Designing a minibinder against a Coxiella GntR-family regulator

The site on this transcriptional regulator poses a problem of mixed chemistry. Its helices present aromatic and aliphatic side chains among lysines, arginine and glutamates, so a binder has to cover greasy surface while accommodating the charges around it. All structures and binding effects described here are computed, and none is measured.

Target sequence: MMRWDDKKPIYQQLRDKIVEAIIDGSYVEGEMIPSIRKISTEYQINPLTVSKAYQSLLDDNVIEKRRGLGMLVKAGARQRLLTQEKQYFLKKQWPQIKNKLERLGIDLKELLK

Starting binder, 75 residues: SSSLSDDEIYEMIRQLRRFLRRRSLLKRARAAAKPRFGGNGPPGEEPPEEISAEEMRLAKRALRVLLKLDEAAQQ

Predicted complex (target, then binder):
């Protein structure tokens, strides 16, 4: 059974899993990814939630809809995702992670020794 | 270092995210459960695993790389 993090919307977590699959090669550029219905059934997720995750990937030019066929991974998506993940992490997540580690009493300078 | 590829940077980010997720899960598991000897746990309840020395080493390496990358970006 799939376990979801309570602090993050399910659609964001699903998006993250698909992004990981593209980066690690499980979903190959130019090939189809599972349909919204297949994901909804397999993971027992509301189809609107799956649609929201897929729409975010469409908006970011990671996947494209091919009429009559479904969703496929766009050419160049892997590199664009790597660039986006780096930028997002450094700008949005990394400052929060540093703050959390400091509030937990973890000395980042000591950790780097 | 200063010329890491995007693949290498992504791997460091992924390792740190994994480490933080495991640490959070272990913290929750310790708060919620008292160990019981000789029992069969219900399905879907696994005893928490300690963070290994190898996992800690990888997390520290990832933190070093990302801290250096962050410092370089502020220049």
């Amino acid at each position: 059974m799939m376990r979801w993090d309570d602090k993050k919307p399910i659609y964001q977590q699903l998006r993250d899993k698909i992004v990981e699959a593209i980066i690690d090669g499980s979903y190959v550029e130019g090939e189809m990814i599972p349909s919204i219905r297949k994901i909804s059934t397999e993971y027992q997720i509301n189809p609107l939630t799956v649609s929201k995750a897929y729409q975010s990937l469409l908006d970011d030019n990671v996947i494209e809809k091919r009429r009559g066929l479904g969703m496929l991974v766009k050419a160049g998506a892997r590199q664009r995702l790597l660039t986006q993940e780096k930028q997002y992490f450094l700008k949005k997540q990394w400052p929060q992670i540093k703050n959390k580690l400091e509030r937990l009493g973890i000395d980042l300078k000591e950790l780097l020794k | 270092s200063s010329s890491l590829s995007d693949d290498e940077i992504y791997e460091m980010i992924r390792q740190l995210r994994r480490f933080l997720r495991r640490r959070s899960l272990l913290k929750r598991a310790r708060a919620a459960a008292k160990p019981r000897f000789g029992g069969n746990g219900p399905p879907g309840e696994e005893p928490p695993e300690e963070i290994s020395a190898e996992e800690m080493r990888l997390a520290k390496r990832a933190l070093r790389v990302l801290l250096k990358l962050d410092e370089a970006a502020q220049q």

The binder meets the target with two helices. Each candidate is made from the template, meaning the best design so far, and is compared with it. The starting binder is the first template.

1. If the I13R variant were made, would it lose grip on the target? Yes, its grip is predicted to loosen. In the template, I13 on helix 1 rests against target F89. With arginine there, the binder cannot be placed reliably, so its new contacts are unknown. A long, charged side chain probably fits poorly beside this ring.

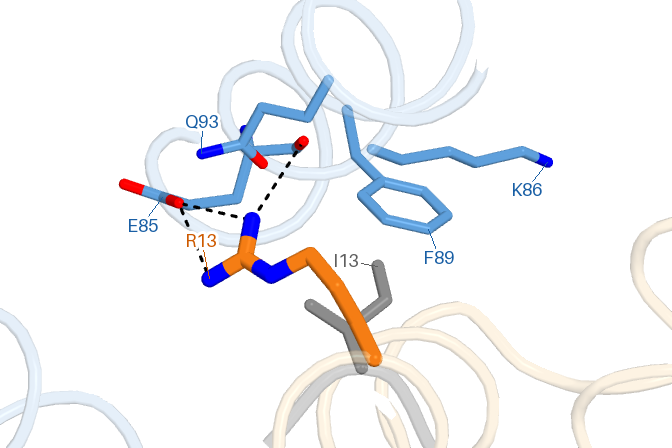
I13R near target E85, K86, F89 and Q93, with the old side chain in gray, the new one in orange and target residues in blue. These views use one predicted model apiece and draw its polar contacts as dashes; the text goes by what most predictions agree on, which may be fewer bonds.

2. Does L16Q affect how the binder holds the target? It seems to: predicted binding weakens. L16, on helix 1, lies against target W94 and I97, and the glutamine variant has no dependable bound arrangement. An amide between these hydrophobic groups would likely give up water without finding good hydrogen-bond partners.

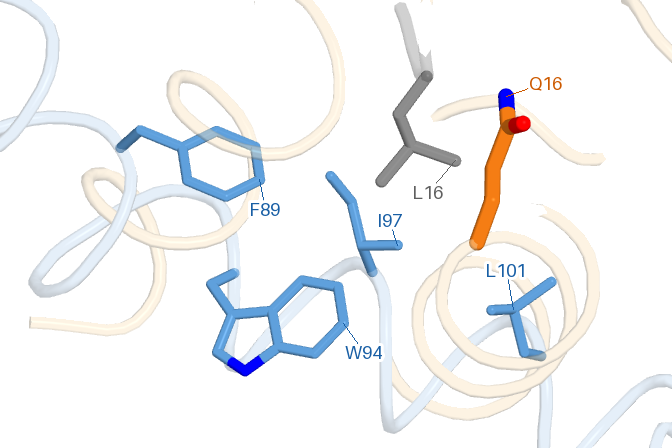
L16Q, overlaid on the template's pose, with target F89, W94, I97 and L101.

3. Where does L26A with N40L belong: stronger binder, weaker binder or no change? Weaker binder, by prediction. Neither L26 in helix 1 nor N40 in the loop touches the target consistently, yet the candidate's placement becomes uncertain. The contacts do not explain this loss.

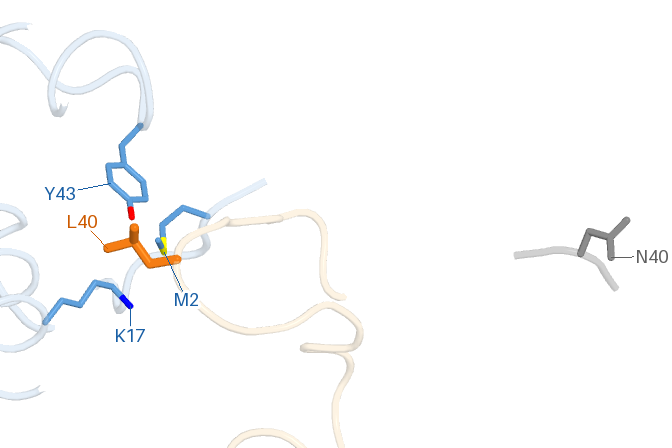
N40L, overlaid on the template's pose, with target M2, K17 and Y43.

4. True or false: R64M makes a weaker binder? True, it is expected to be weaker. R64, on helix 2, only grazes target L111, L112 and K113, and the methionine version yields no trustworthy complex. Arginine's charge may be useful near the end of the target chain, but such light contact leaves the cause open.

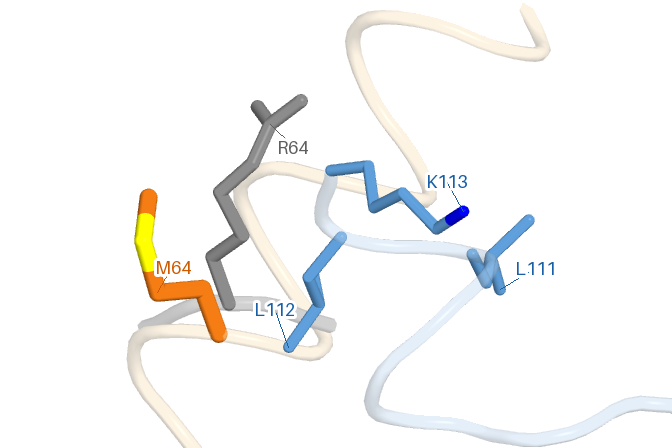
R64M beside target L111, L112 and K113.

5. Would a variant carrying L63V and L66W lose grip? Yes, its modelled grip loosens. On helix 2, L63 nestles against target W94, L101 and L111, while L66 meets F89 and W94. The candidate's docking is unclear. Valine may be too short or tryptophan too bulky, and the two effects cannot be separated.

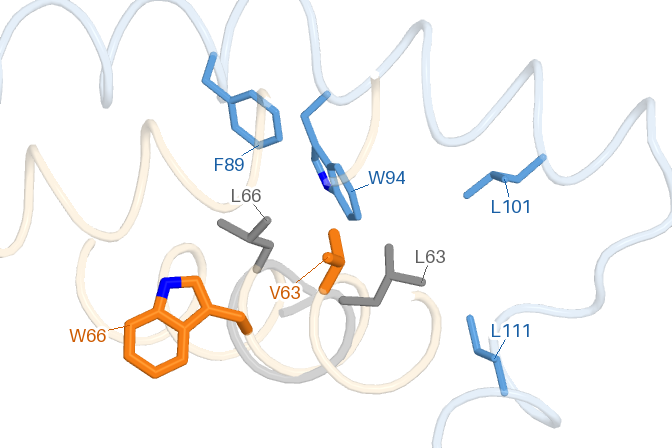
L63V and L66W, overlaid on the template's pose, with target F89, W94, L101 and L111.

6. Do Y10R and L63E together affect binding? They seem to: computed binding weakens. Y10, on helix 1, covers target I23, L82 and E85, and L63 occupies the hydrophobic patch beside W94. No reliable arrangement emerges for the candidate. Both edits put charge against largely nonpolar surface, so either could be responsible.

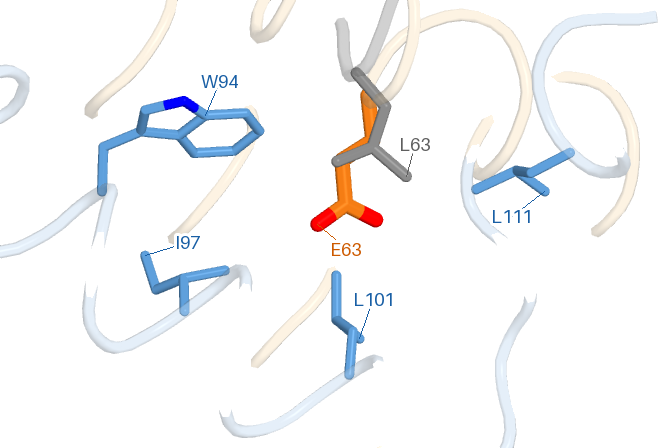
L63E, overlaid on the template's pose, with target W94, I97, L101 and L111.

7. Which bin does I13S fall into: stronger, weaker or unchanged? Stronger, according to the prediction. Serine still touches target F89, as isoleucine did, and the gain comes even though binder R17 loses its salt bridge to target E85. Since arginine fared worse here, a small side chain may let the helix settle more comfortably against the ring. I13S joins the template.

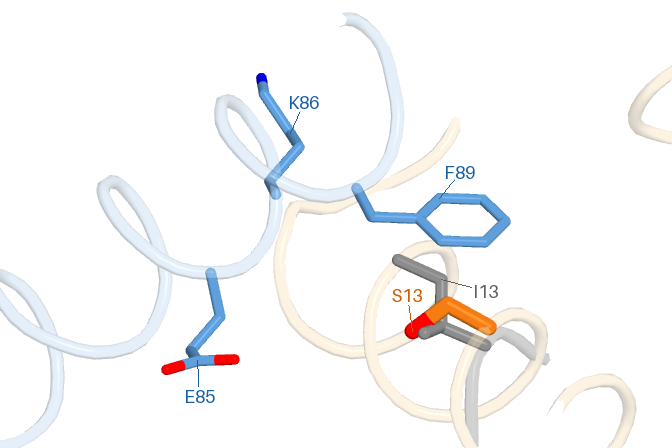
I13S with target E85, K86 and F89.

8. Is it true that I9N with Y10I weakens the binder? True, it is predicted to be far weaker. I9, on helix 1, lies along target K86, and Y10 spans I23, L82 and E85. The candidate's position on the target is unresolved. Making one side chain polar and removing the other's broad ring plausibly strips away packing, though neither edit is tested alone.

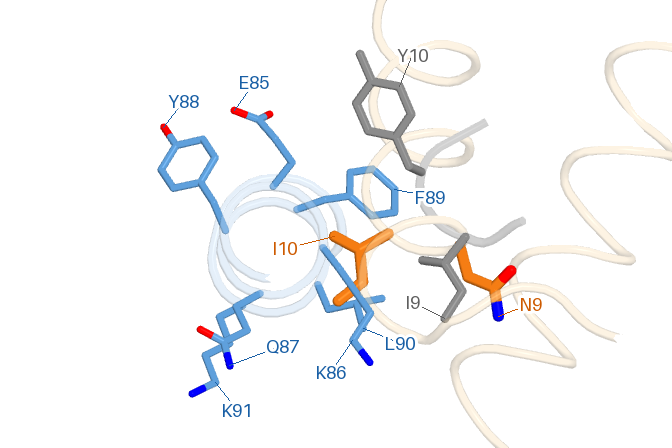
I9N and Y10I, overlaid on the template's pose, with target residues including E85, K86, F89 and L90.

9. If R23L were made, would the binder lose grip? No, its grip is expected to tighten. R23, on helix 1, has no lasting target contact, whereas leucine reaches target I106. Binder L20 also picks up target K100 and L101. The nonpolar side chain appears to extend the hydrophobic interface along the helix, and R23L is carried forward.

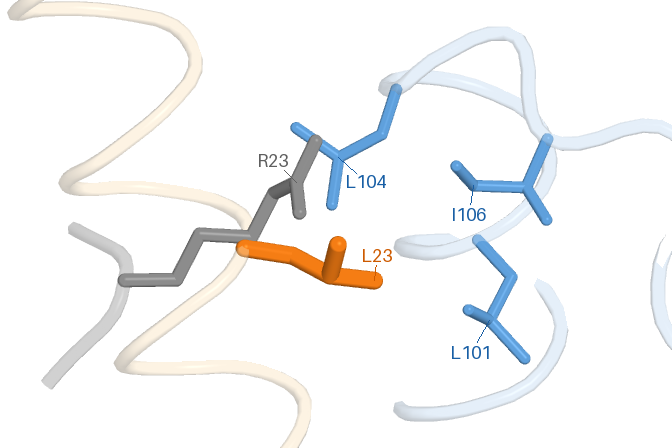
R23L with target L101, L104 and I106.

10. Does K27H affect binding? It doesn't appear to: predicted binding is about the same. K27, on helix 1, leans on target L104 and hydrogen-bonds to its backbone. Histidine keeps the packing and drops the bond, which suggests that the bond contributes little. The template keeps lysine.

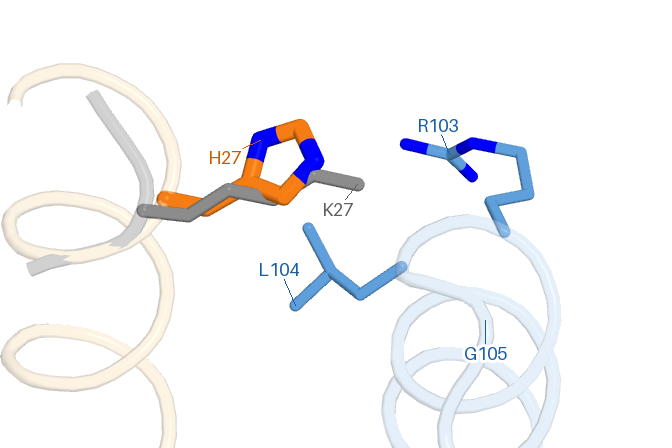
K27H with target R103, L104 and G105.

11. How would you sort D6L: stronger, weaker or no change? Much weaker, as modelled. D6, at the start of helix 1, hydrogen-bonds to target Q79 and T83 and forms a salt bridge with K86. Leucine trades these for packing on L82, T83 and K86. Binder L63 gains target L108, but binder L23 loses target I106. In this template, the new packing apparently fails to repay what is lost.

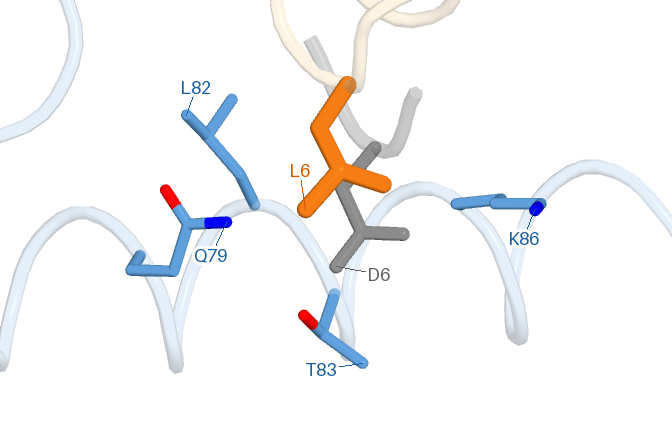
D6L with target Q79, L82, T83 and K86.

12. True or false: S13V with S24M gives a weaker binder? True, computed binding falls. Valine keeps the contact with target F89, and M24 on helix 1 lies against K100 and L104, which serine only brushed. Binder L63 gains target L108, but L16 loses target W94 and L20 loses target K100. Added bulk at either position may shift helix 1 off its seat.

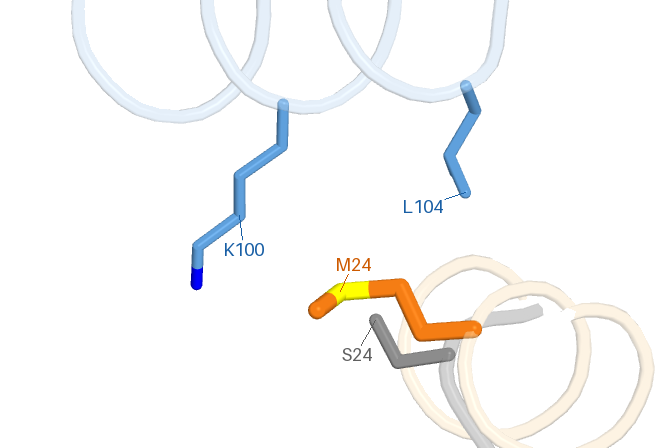
S24M with target K100 and L104.

13. Would the combination of L20V, K27H and L63M lose grip? No, its predicted grip tightens. V20 keeps target I97 and K100 but gives up L101, H27 stays on L104 without the backbone bond, and M63 touches W94 and L112 just as leucine did. Binder L16 gains target I97. K27H made little difference alone, so a better fit at 20 or 63 is plausible, but neither can be singled out. All three edits enter the template.

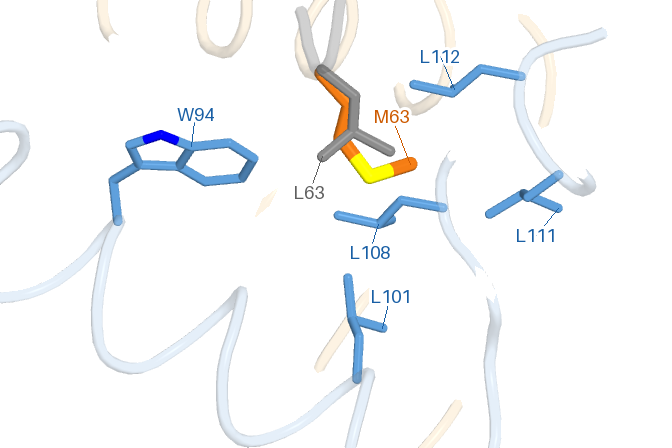
L63M with target W94, L101, L108, L111 and L112.

14. Does L67E alter the hold on the target? It seems to: modelled binding weakens sharply. L67, on helix 2, sits against target W94. Glutamate keeps that contact, reaches L108 and forms a salt bridge with K98, while binder R17 gains target Q93. The likely cost is pulling a carboxylate out of water into hydrophobic surroundings, which the salt bridge does not offset.

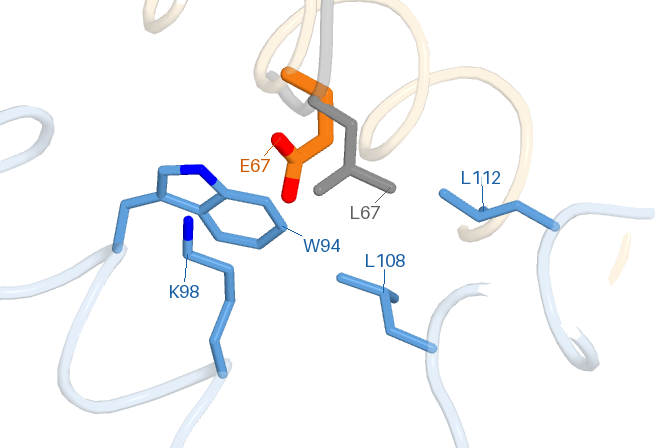
L67E with target W94, K98, L108 and L112.

15. Is L67E with D70N stronger, weaker or unchanged? Far weaker, by computation. In the template, D70 on helix 2 hydrogen-bonds to target W94 and pairs with K98. Now E67 takes over both interactions, and N70 merely rests on W94. Binder L16, K60 and L66 lose target I97, L112 and W94, respectively. Removing the neighboring negative charge does not rescue E67, which again suggests that position 67 should be nonpolar.

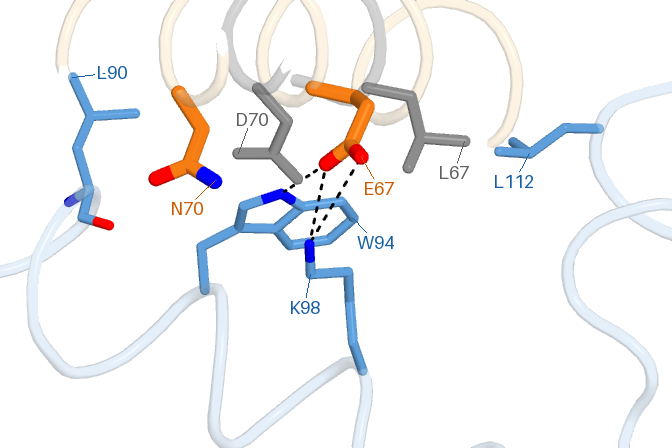
L67E and D70N with target L90, W94, K98 and L112.

16. Is it true that D6L with L66F makes a weaker binder? False, it is predicted to be stronger. L6 again exchanges polar bonds for packing on target L82, T83 and K86, and F66 keeps leucine's partners, F89 and W94. Binder R17, M63 and L69 gain target F89, L111 and L90, respectively. Phenylalanine may fit well between the two aromatic rings. However, D6L alone did much worse on an earlier template, so its role here is uncertain and L66F cannot take sole credit. Both edits are kept.

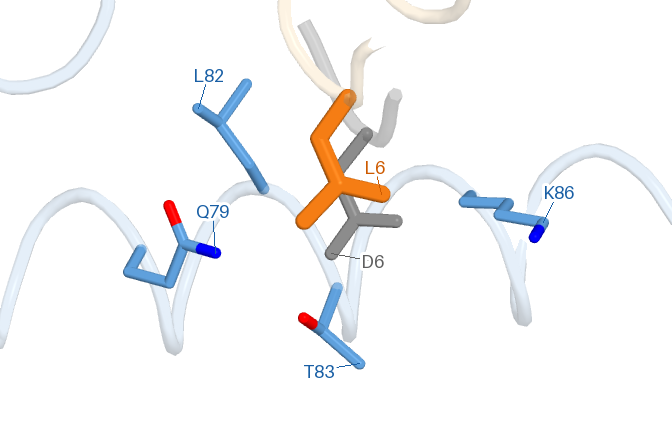
D6L with target Q79, L82, T83 and K86.

This last candidate is the best overall, with a confidently modelled interface and far better predicted binding than the start. It carries D6L, I13S, L20V, R23L, K27H, L63M and L66F.

Final binder: SSSLSLDEIYEMSRQLRRFVRRLSLLHRARAAAKPRFGGNGPPGEEPPEEISAEEMRLAKRAMRVFLKLDEAAQQ

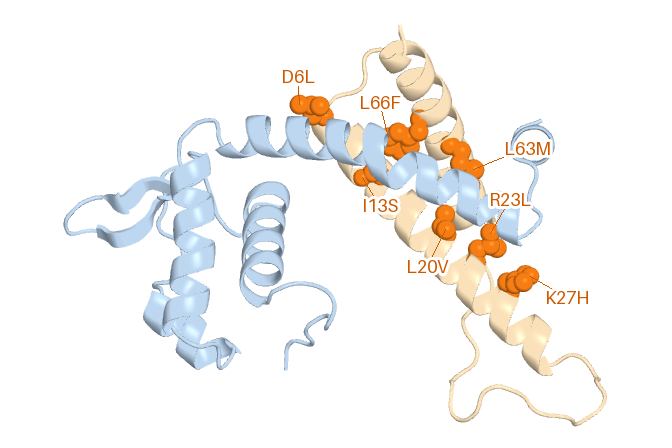
The whole final complex, with the target in pale blue, the binder in pale orange and side chains that differ from the start as orange spheres.

What does this target want from a binder? The predictions favor hydrophobic cover for target F89 and W94 and the aliphatic surface running from I97 to L112. On the binder, that means leucine at 16 and 67, leucine at 23 reaching toward target I106, and a small serine at 13. V20, M63 and F66 suit the same surface, though each is supported only in combination with other edits.

Around this core, the best design keeps I9 and Y10 for packing, D7 paired with target R78, D70 bonded to target W94 and K98, and R64 bonded to the backbone of target L112. Position 27 accepts lysine or histidine, while leucine at 6 is favored only in the final combination. The predictions argue against arginine at 13, glutamine at 16, methionine at 64 and glutamate at 67, even when that glutamate gains a salt bridge.